Scientist: A helical methionine in the target, IQGAP1, touches several residues of our starting nanobody. Here are both chains, numbered sequentially.

Target: MCCLFELLGLAAVTRINAAIRMGNSEKTMAEMMNPEAQLPEVYAFAADLYQKELATLQQQSHDGNLTHLELSVAVEMFSSVALINRALDSGDVSTVWKQ

Nanobody: QVQLQESGGGLVQAGGSLRLSCAASERLSSLGSVGWFRQGPGKEREFAAAIFWELGLTYYADSVKGRFTISRDNDKNTVYLQMNSLKPDDTAVYYCAARDKDSVGTNFREEYIDYWGQGTQVTVSS

Predicted starting complex, target first:
């Protein structure tokens, strides 16, 4: 029997792929915020960015589903973009330059 | 420092309902997310439900989805967890938890929680 964490992660990936397919950015955001998804930090102010870009990746995927690894890498990248865009809009780049 | 106080726990028969409350010592608008974790006998503490304050987005652990509903009352600085169709497996200490608004991220992971309540016992008898 798979361990509970692997089962929860697989169920969460299924729910995220379904939310992306529905095109509802708030549902996609809520599923990614859920700790059962085991994803990098997401930022609510960028919900439309995640939805748009993840939907594009999903359409390009082999079977129409993103794997947990693909979601994790993509979320980390889009979260970095989200922080950069926020810093440019506000004129505050201190968080972008942090190493 | 935000203090969280749970209430409403108790003994209930399987199939029954119970409503937990979490009162905050400061305005709920000063928090980013508020939610619930639970710890059953001999188990690790696990996520149950959360609400992200800015957008009012709610989300649930798969094990409680469809049976539990999280809600809020801004005037009373209180978050509620309505628990329906209770099962013996729902027996646990339920903890109110919150992320500070100043936290930039939104995920409701245990390691990101800034404030914890002391817990309230829920016991579901068969």
């Amino acid at each position: 029997m798979c361990c509970l964490f692997e089962l929860l992660g697989l169920a969460a990936v299924t729910r995220i792929n379904a939310a992306i397919r529905m095109g509802n950015s708030e549902k996609t955001m809520a599923e990614m915020m859920n700790p059962e998804a085991q994803l990098p930090e997401v930022y609510a102010f960028a919900a439309d960015l995640y939805q748009k870009e993840l939907a594009t990746l999903q359409q390009q995927s082999h079977d129409g589903n993103l794997t947990h690894l693909e979601l994790s890498v993509a979320v980390e990248m889009f979260s970095s973009v989200a922080l950069i865009n926020r810093a440019l809009d506000s004129g505050d780049v201190s968080t972008v330059w942090k190493q | 420092q935000v203090q969280l106080q749970e209430s409403g726990g108790g003994l209930v028969q399987a199939g029954g309902s119970l409503r937990l409350s979490c009162a905050a010592s400061e305005r709920l608008s000063s928090l980013g997310s508020v939610g619930w974790f639970r710890q059953g006998p001999g188990k690790e503490r696990e996520f149950a439900a959360a609400i992200f304050w800015e957008l009012g987005l709610t989300y649930y652990a798969d094990s409680v989805k469809g049976r539990f509903t999280i809600s809020r009352d801004n005037d009373k600085n209180t978050v509620y967890l309505q628990m329906n169709s209770l099962k013996p497996d729902d027996t646990a200490v339920y903890y109110c938890a919150a992320r500070d608004k100043d936290s930039v991220g939104t995920n409701f992971r245990e390691e990101y929680i800034d404030y914890w309540g002391q817990g309230t016992q829920v016991t579901v008898s068969s």

Colleague: That is target M33, beside a loop running from N34 to A44. Every structure here is a model, and every binding outcome is a prediction, not a measurement.

Scientist: How does F52Y+L55W, in CDR2, compare with the start?

Colleague: It's predicted to bind better and becomes the baseline. Binder L55 only grazes target A44, whereas tryptophan spreads over E26, M29, A44 and A47. Binder Y52 keeps the contacts with target M33 and A44. The broader ring plausibly helps, though neither mutation is isolated.

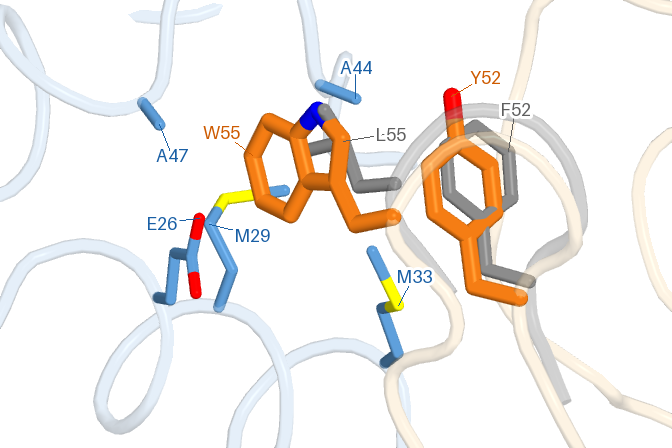
F52Y+L55W near target E26, M29, M33, A44 and A47, with old side chains gray, new ones orange and target residues blue. Only one of the repeated predictions is pictured each time, with dashes for its possible hydrogen bonds; some don't hold up in repeat predictions, and the text doesn't count them.

Scientist: What's L57I+Y112P likely to do to binding?

Colleague: Likely diminish it greatly. Binder L57 lies against target E26, A30 and M33, and binder Y112 against E41. The mutant has no reliable placement; proline may distort CDR3.

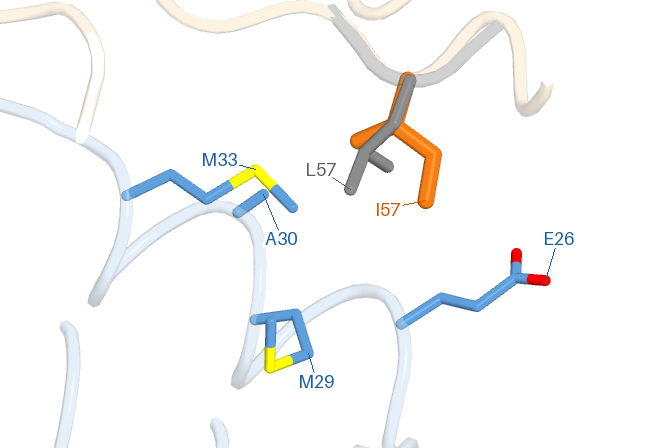
L57I overlaid on the earlier pose, near target E26, A30 and M33.

Scientist: Would W55Y+Y59H be preferred?

Colleague: No, the models strongly favor the baseline. Binder H59 hydrogen-bonds to target A30's backbone, but Y55 holds none of tryptophan's contacts, and framework hydrogen bonds to target N34 and E36 disappear. Those losses probably outweigh the gain.

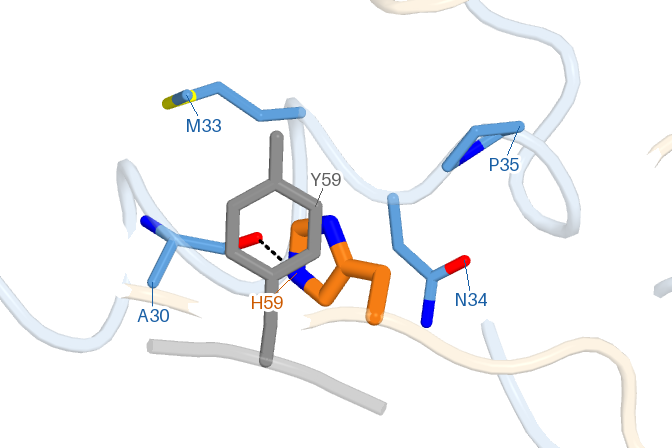
Y59H beside target A30, M33, N34 and P35.

Scientist: How does G105Y+N107D, in CDR3, compare?

Colleague: Its predicted binding is far worse, with no dependable pose. Binder N107 hydrogen-bonds to the target loop's backbone. Aspartate's side chain can't donate those bonds and brings negative charge near target E41, while tyrosine may crowd glycine's spot.

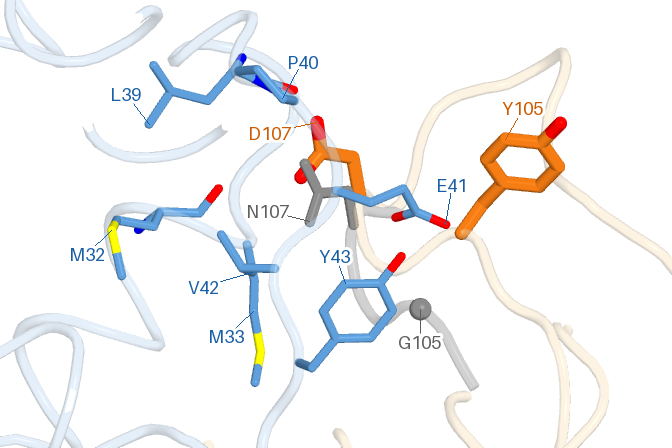
G105Y+N107D overlaid on the earlier pose, near target L39 through Y43.

Scientist: What should G105I+F108W do?

Colleague: Likely weaken binding sharply. Binder G105 skims target E41 through Y43, and binder F108 pairs backbones with M33. Added bulk might disrupt that close approach, but the mutant's placement is too uncertain to tell.

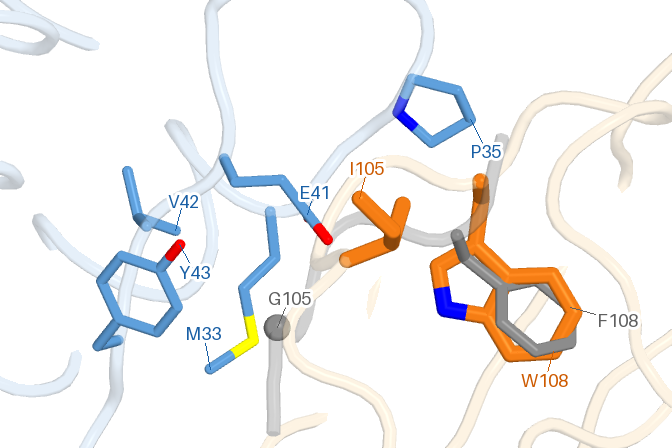
G105I+F108W overlaid on the earlier pose, near target M33, P35 and E41 through Y43.

Scientist: Would V104I+T106A be preferred?

Colleague: Yes, it's predicted to bind better and becomes the baseline. Binder I104 keeps valine's contact with target Y43 and also reaches R86. Binder A106 gives up threonine's side-chain hydrogen bond to target V42, but nestles against M33 and V42 with its backbone pairing intact. A snug nonpolar fit may matter more than the hydroxyl.

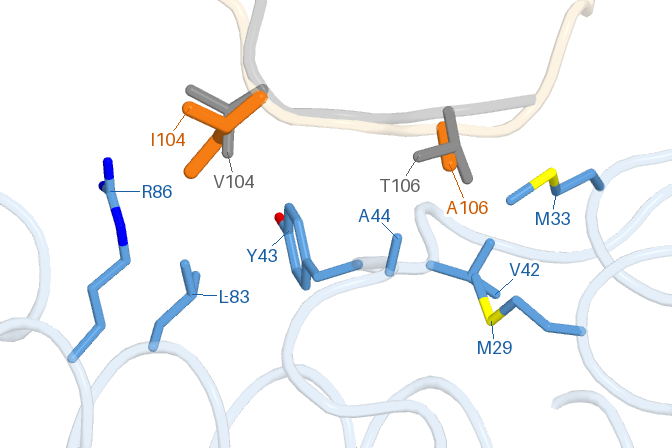
V104I+T106A near target M33, V42, Y43 and R86.

Scientist: How does Y52L+L57A compare?

Colleague: Far worse in predicted binding. Binder L52 keeps target M33 but loses A44, and binder A57 no longer holds the helix. Both seem too small to cover this surface.

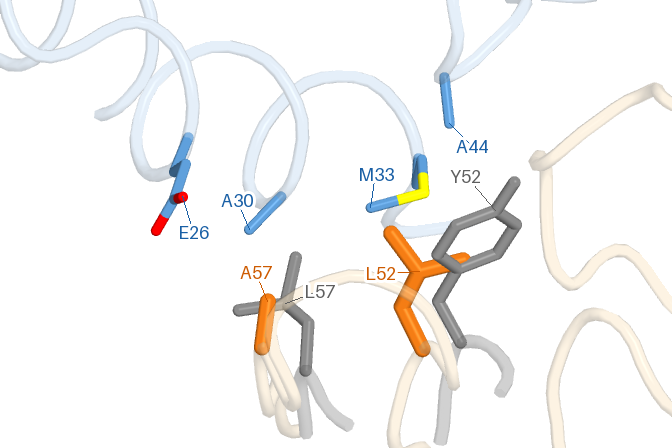
Y52L+L57A near target E26, A30, M33 and A44.

Scientist: What's the likely effect of W55L+F108K?

Colleague: A large predicted drop in binding. The nanobody shifts pose: its L55 meets the target's L57, Q60 and E70, and its K108 forms a salt bridge with target E76. Losing two aromatics apparently unseats it from M33.

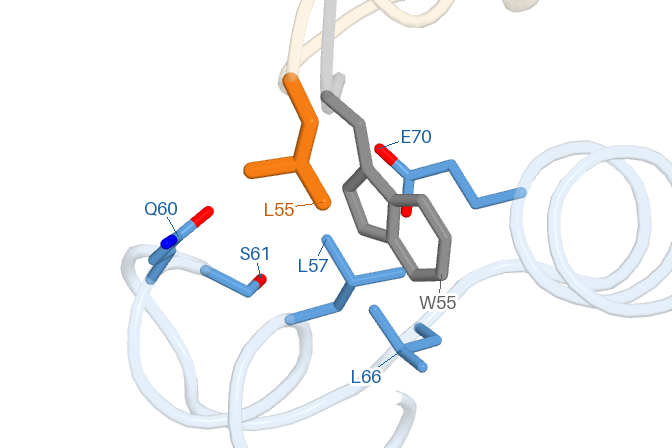
W55L near target L57, Q60 and E70, with the old binder overlaid on the new pose.

Scientist: Would R109M+Y112R be preferred?

Colleague: No, neither is predicted to bind better, so the baseline stays. Binder R112 adds a salt bridge to target E41. Binder M109 keeps target P35 but loses Q38 and the hydrogen bond to L39. The effects may cancel.

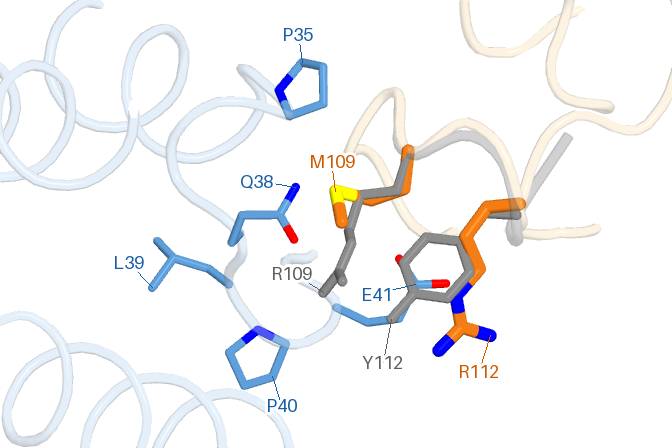
R109M+Y112R near target P35, Q38, L39 and E41.

Scientist: How does W53L+N107A compare?

Colleague: It's predicted to bind better, and both mutations carry forward. Binder position 53 makes no lasting contact either way. Binder A107 loses asparagine's bonds to target L39, P40 and V42, while the backbones of binder A106 and A107 now bond to E41. Alanine may let CDR3 settle, but contacts don't fully explain the gain.

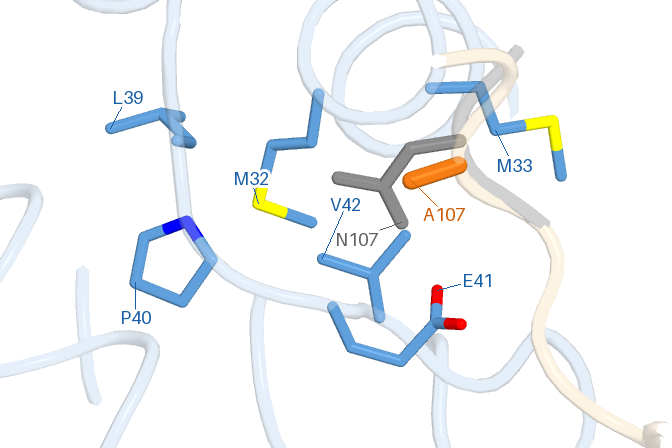
N107A near target M33 and L39 through V42.

Scientist: What's L57G+Y59L likely to do?

Colleague: Likely diminish binding. Glycine abandons target A30 and M33. Binder L59 and W55 pick up A30, but W55 loses target M29 and binder Y52 loses A44. The compensation looks incomplete.

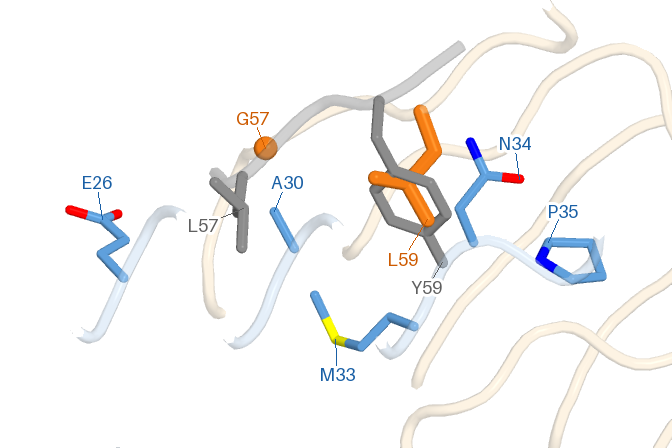
L57G+Y59L near target A30, M33 and N34.

Scientist: Would I104L+F108I be preferred?

Colleague: No, the baseline is predicted to bind far better, and the mutant finds no convincing pose. Leucine reshapes the side chain against target Y43 and R86, while isoleucine branches beside the backbone bond to M33. Either could be responsible.

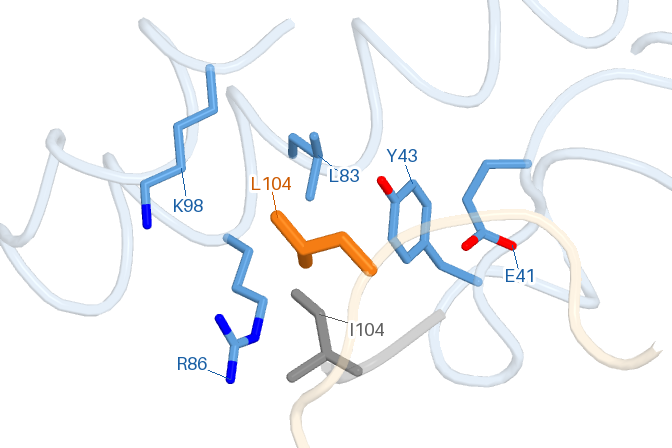
I104L overlaid on the earlier pose, near target Y43, L83 and R86.

Scientist: How does A106I+A107Y compare?

Colleague: Predicted binding is far worse, with no trustworthy placement. Both binder alanines hug the target loop at E41 and V42, so larger side chains probably don't fit.

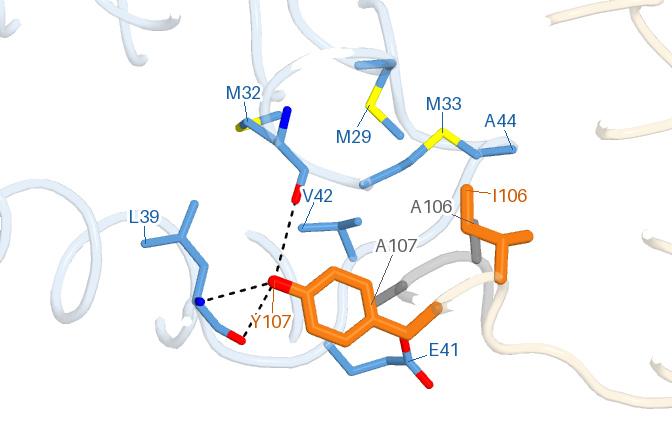
A106I+A107Y near target M33, L39, E41 and V42.

Scientist: What should L57W+A107Y do?

Colleague: Likely reduce binding greatly, again without a reliable pose. Tyrosine at binder 107 recurs, which suggests crowding near target E41, though tryptophan could also overfill leucine's place against A30 and M33.

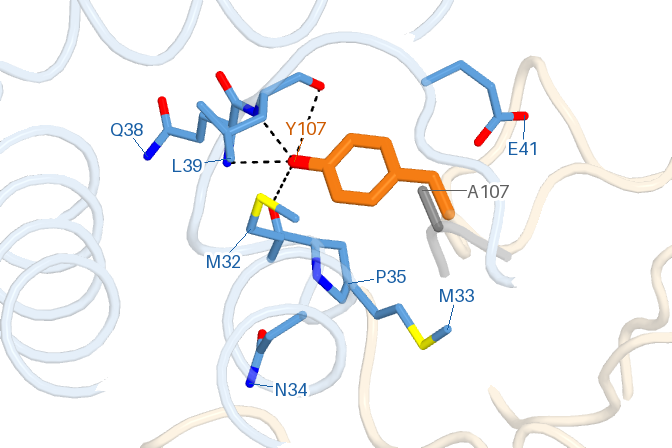
A107Y near target M33, L39 and E41.

Scientist: Would Y59L+Y112S be preferred?

Colleague: No, predictions strongly favor the baseline. Binder L59 gains target A30 but loses N34, and S112 scarcely reaches E41. As in the other Y59L mutant, binder F47 loses target N34 and Y52 loses A44, so Y59 may help position its neighbors.

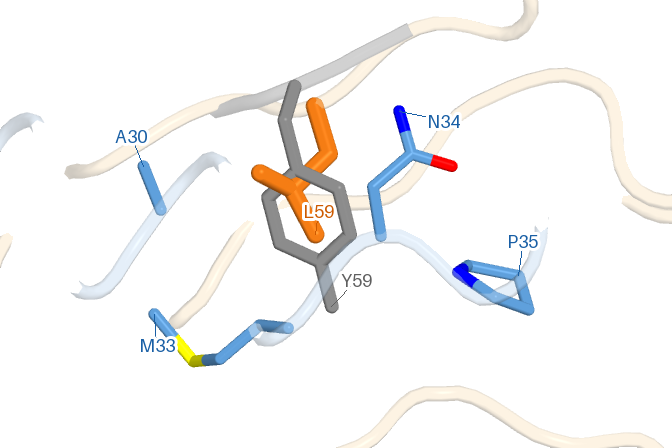
Y59L near target A30, M33, N34 and P35.

Scientist: How does Y59G+F108D compare?

Colleague: It's modeled as binding far worse, with no settled pose. Glycine removes the ring against target M33 and N34, and aspartate puts a charge near that methionine, where it is probably unwelcome.

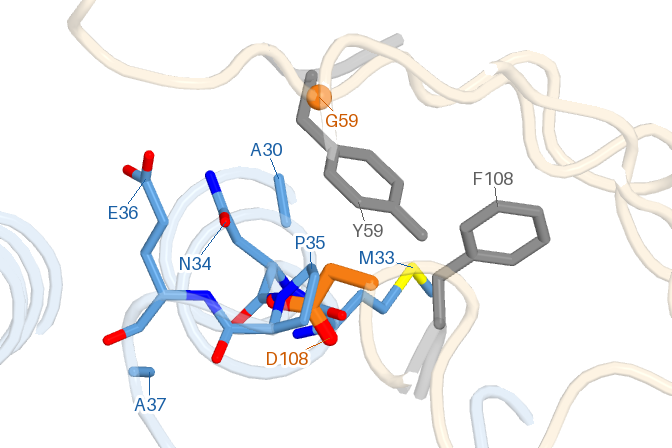
Y59G+F108D overlaid on the earlier pose, near target M33, N34 and P35.

Scientist: What's A106E+F108P likely to do?

Colleague: Likely diminish binding severely; the mutant can't be placed reliably. Glutamate brings charge against nonpolar target M33 and V42, and proline lacks a backbone NH, which may break the pairing with M33.

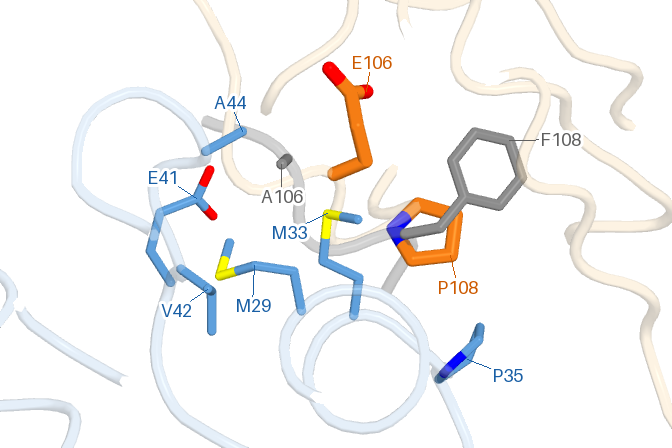
A106E+F108P overlaid on the earlier pose, near target M33, E41 and V42.

Scientist: Which design is best overall?

Colleague: The one carrying F52Y+W53L+L55W+V104I+T106A+N107A. It has a confidently modeled interface and is predicted to bind far better than the start.

Its sequence: QVQLQESGGGLVQAGGSLRLSCAASERLSSLGSVGWFRQGPGKEREFAAAIYLEWGLTYYADSVKGRFTISRDNDKNTVYLQMNSLKPDDTAVYYCAARDKDSIGAAFREEYIDYWGQGTQVTVSS

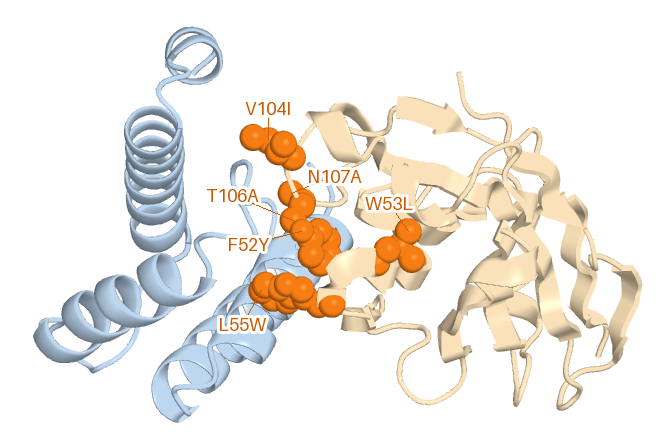
The final complex, with target pale blue, binder pale orange and mutated side chains as orange spheres.

Scientist: So what does this target want?

Colleague: The predictions favor broad hydrophobic coverage around target M29, A30, M33 and A44, supplied by binder Y52, W55, L57 and Y59. Along target E41 and V42, they favor small residues at binder 105 through 107, with the backbone making the hydrogen bonds. Binder I104 suits target Y43 and R86, and binder 112 seems to need a side chain that reaches E41, such as tyrosine or arginine. The salt bridges from binder D62 to target R15 and binder R99 to target E41 remain in the final model.

Since mutations come in pairs, individual credit is uncertain. Still, the predictions favor keeping binder F108, as every mutant replacing it fares far worse. They also argue against shrinking the binder's contact residues at 52, 55, 57 and 59, and against adding bulk, acidic groups or proline where CDR3 meets the target's loop.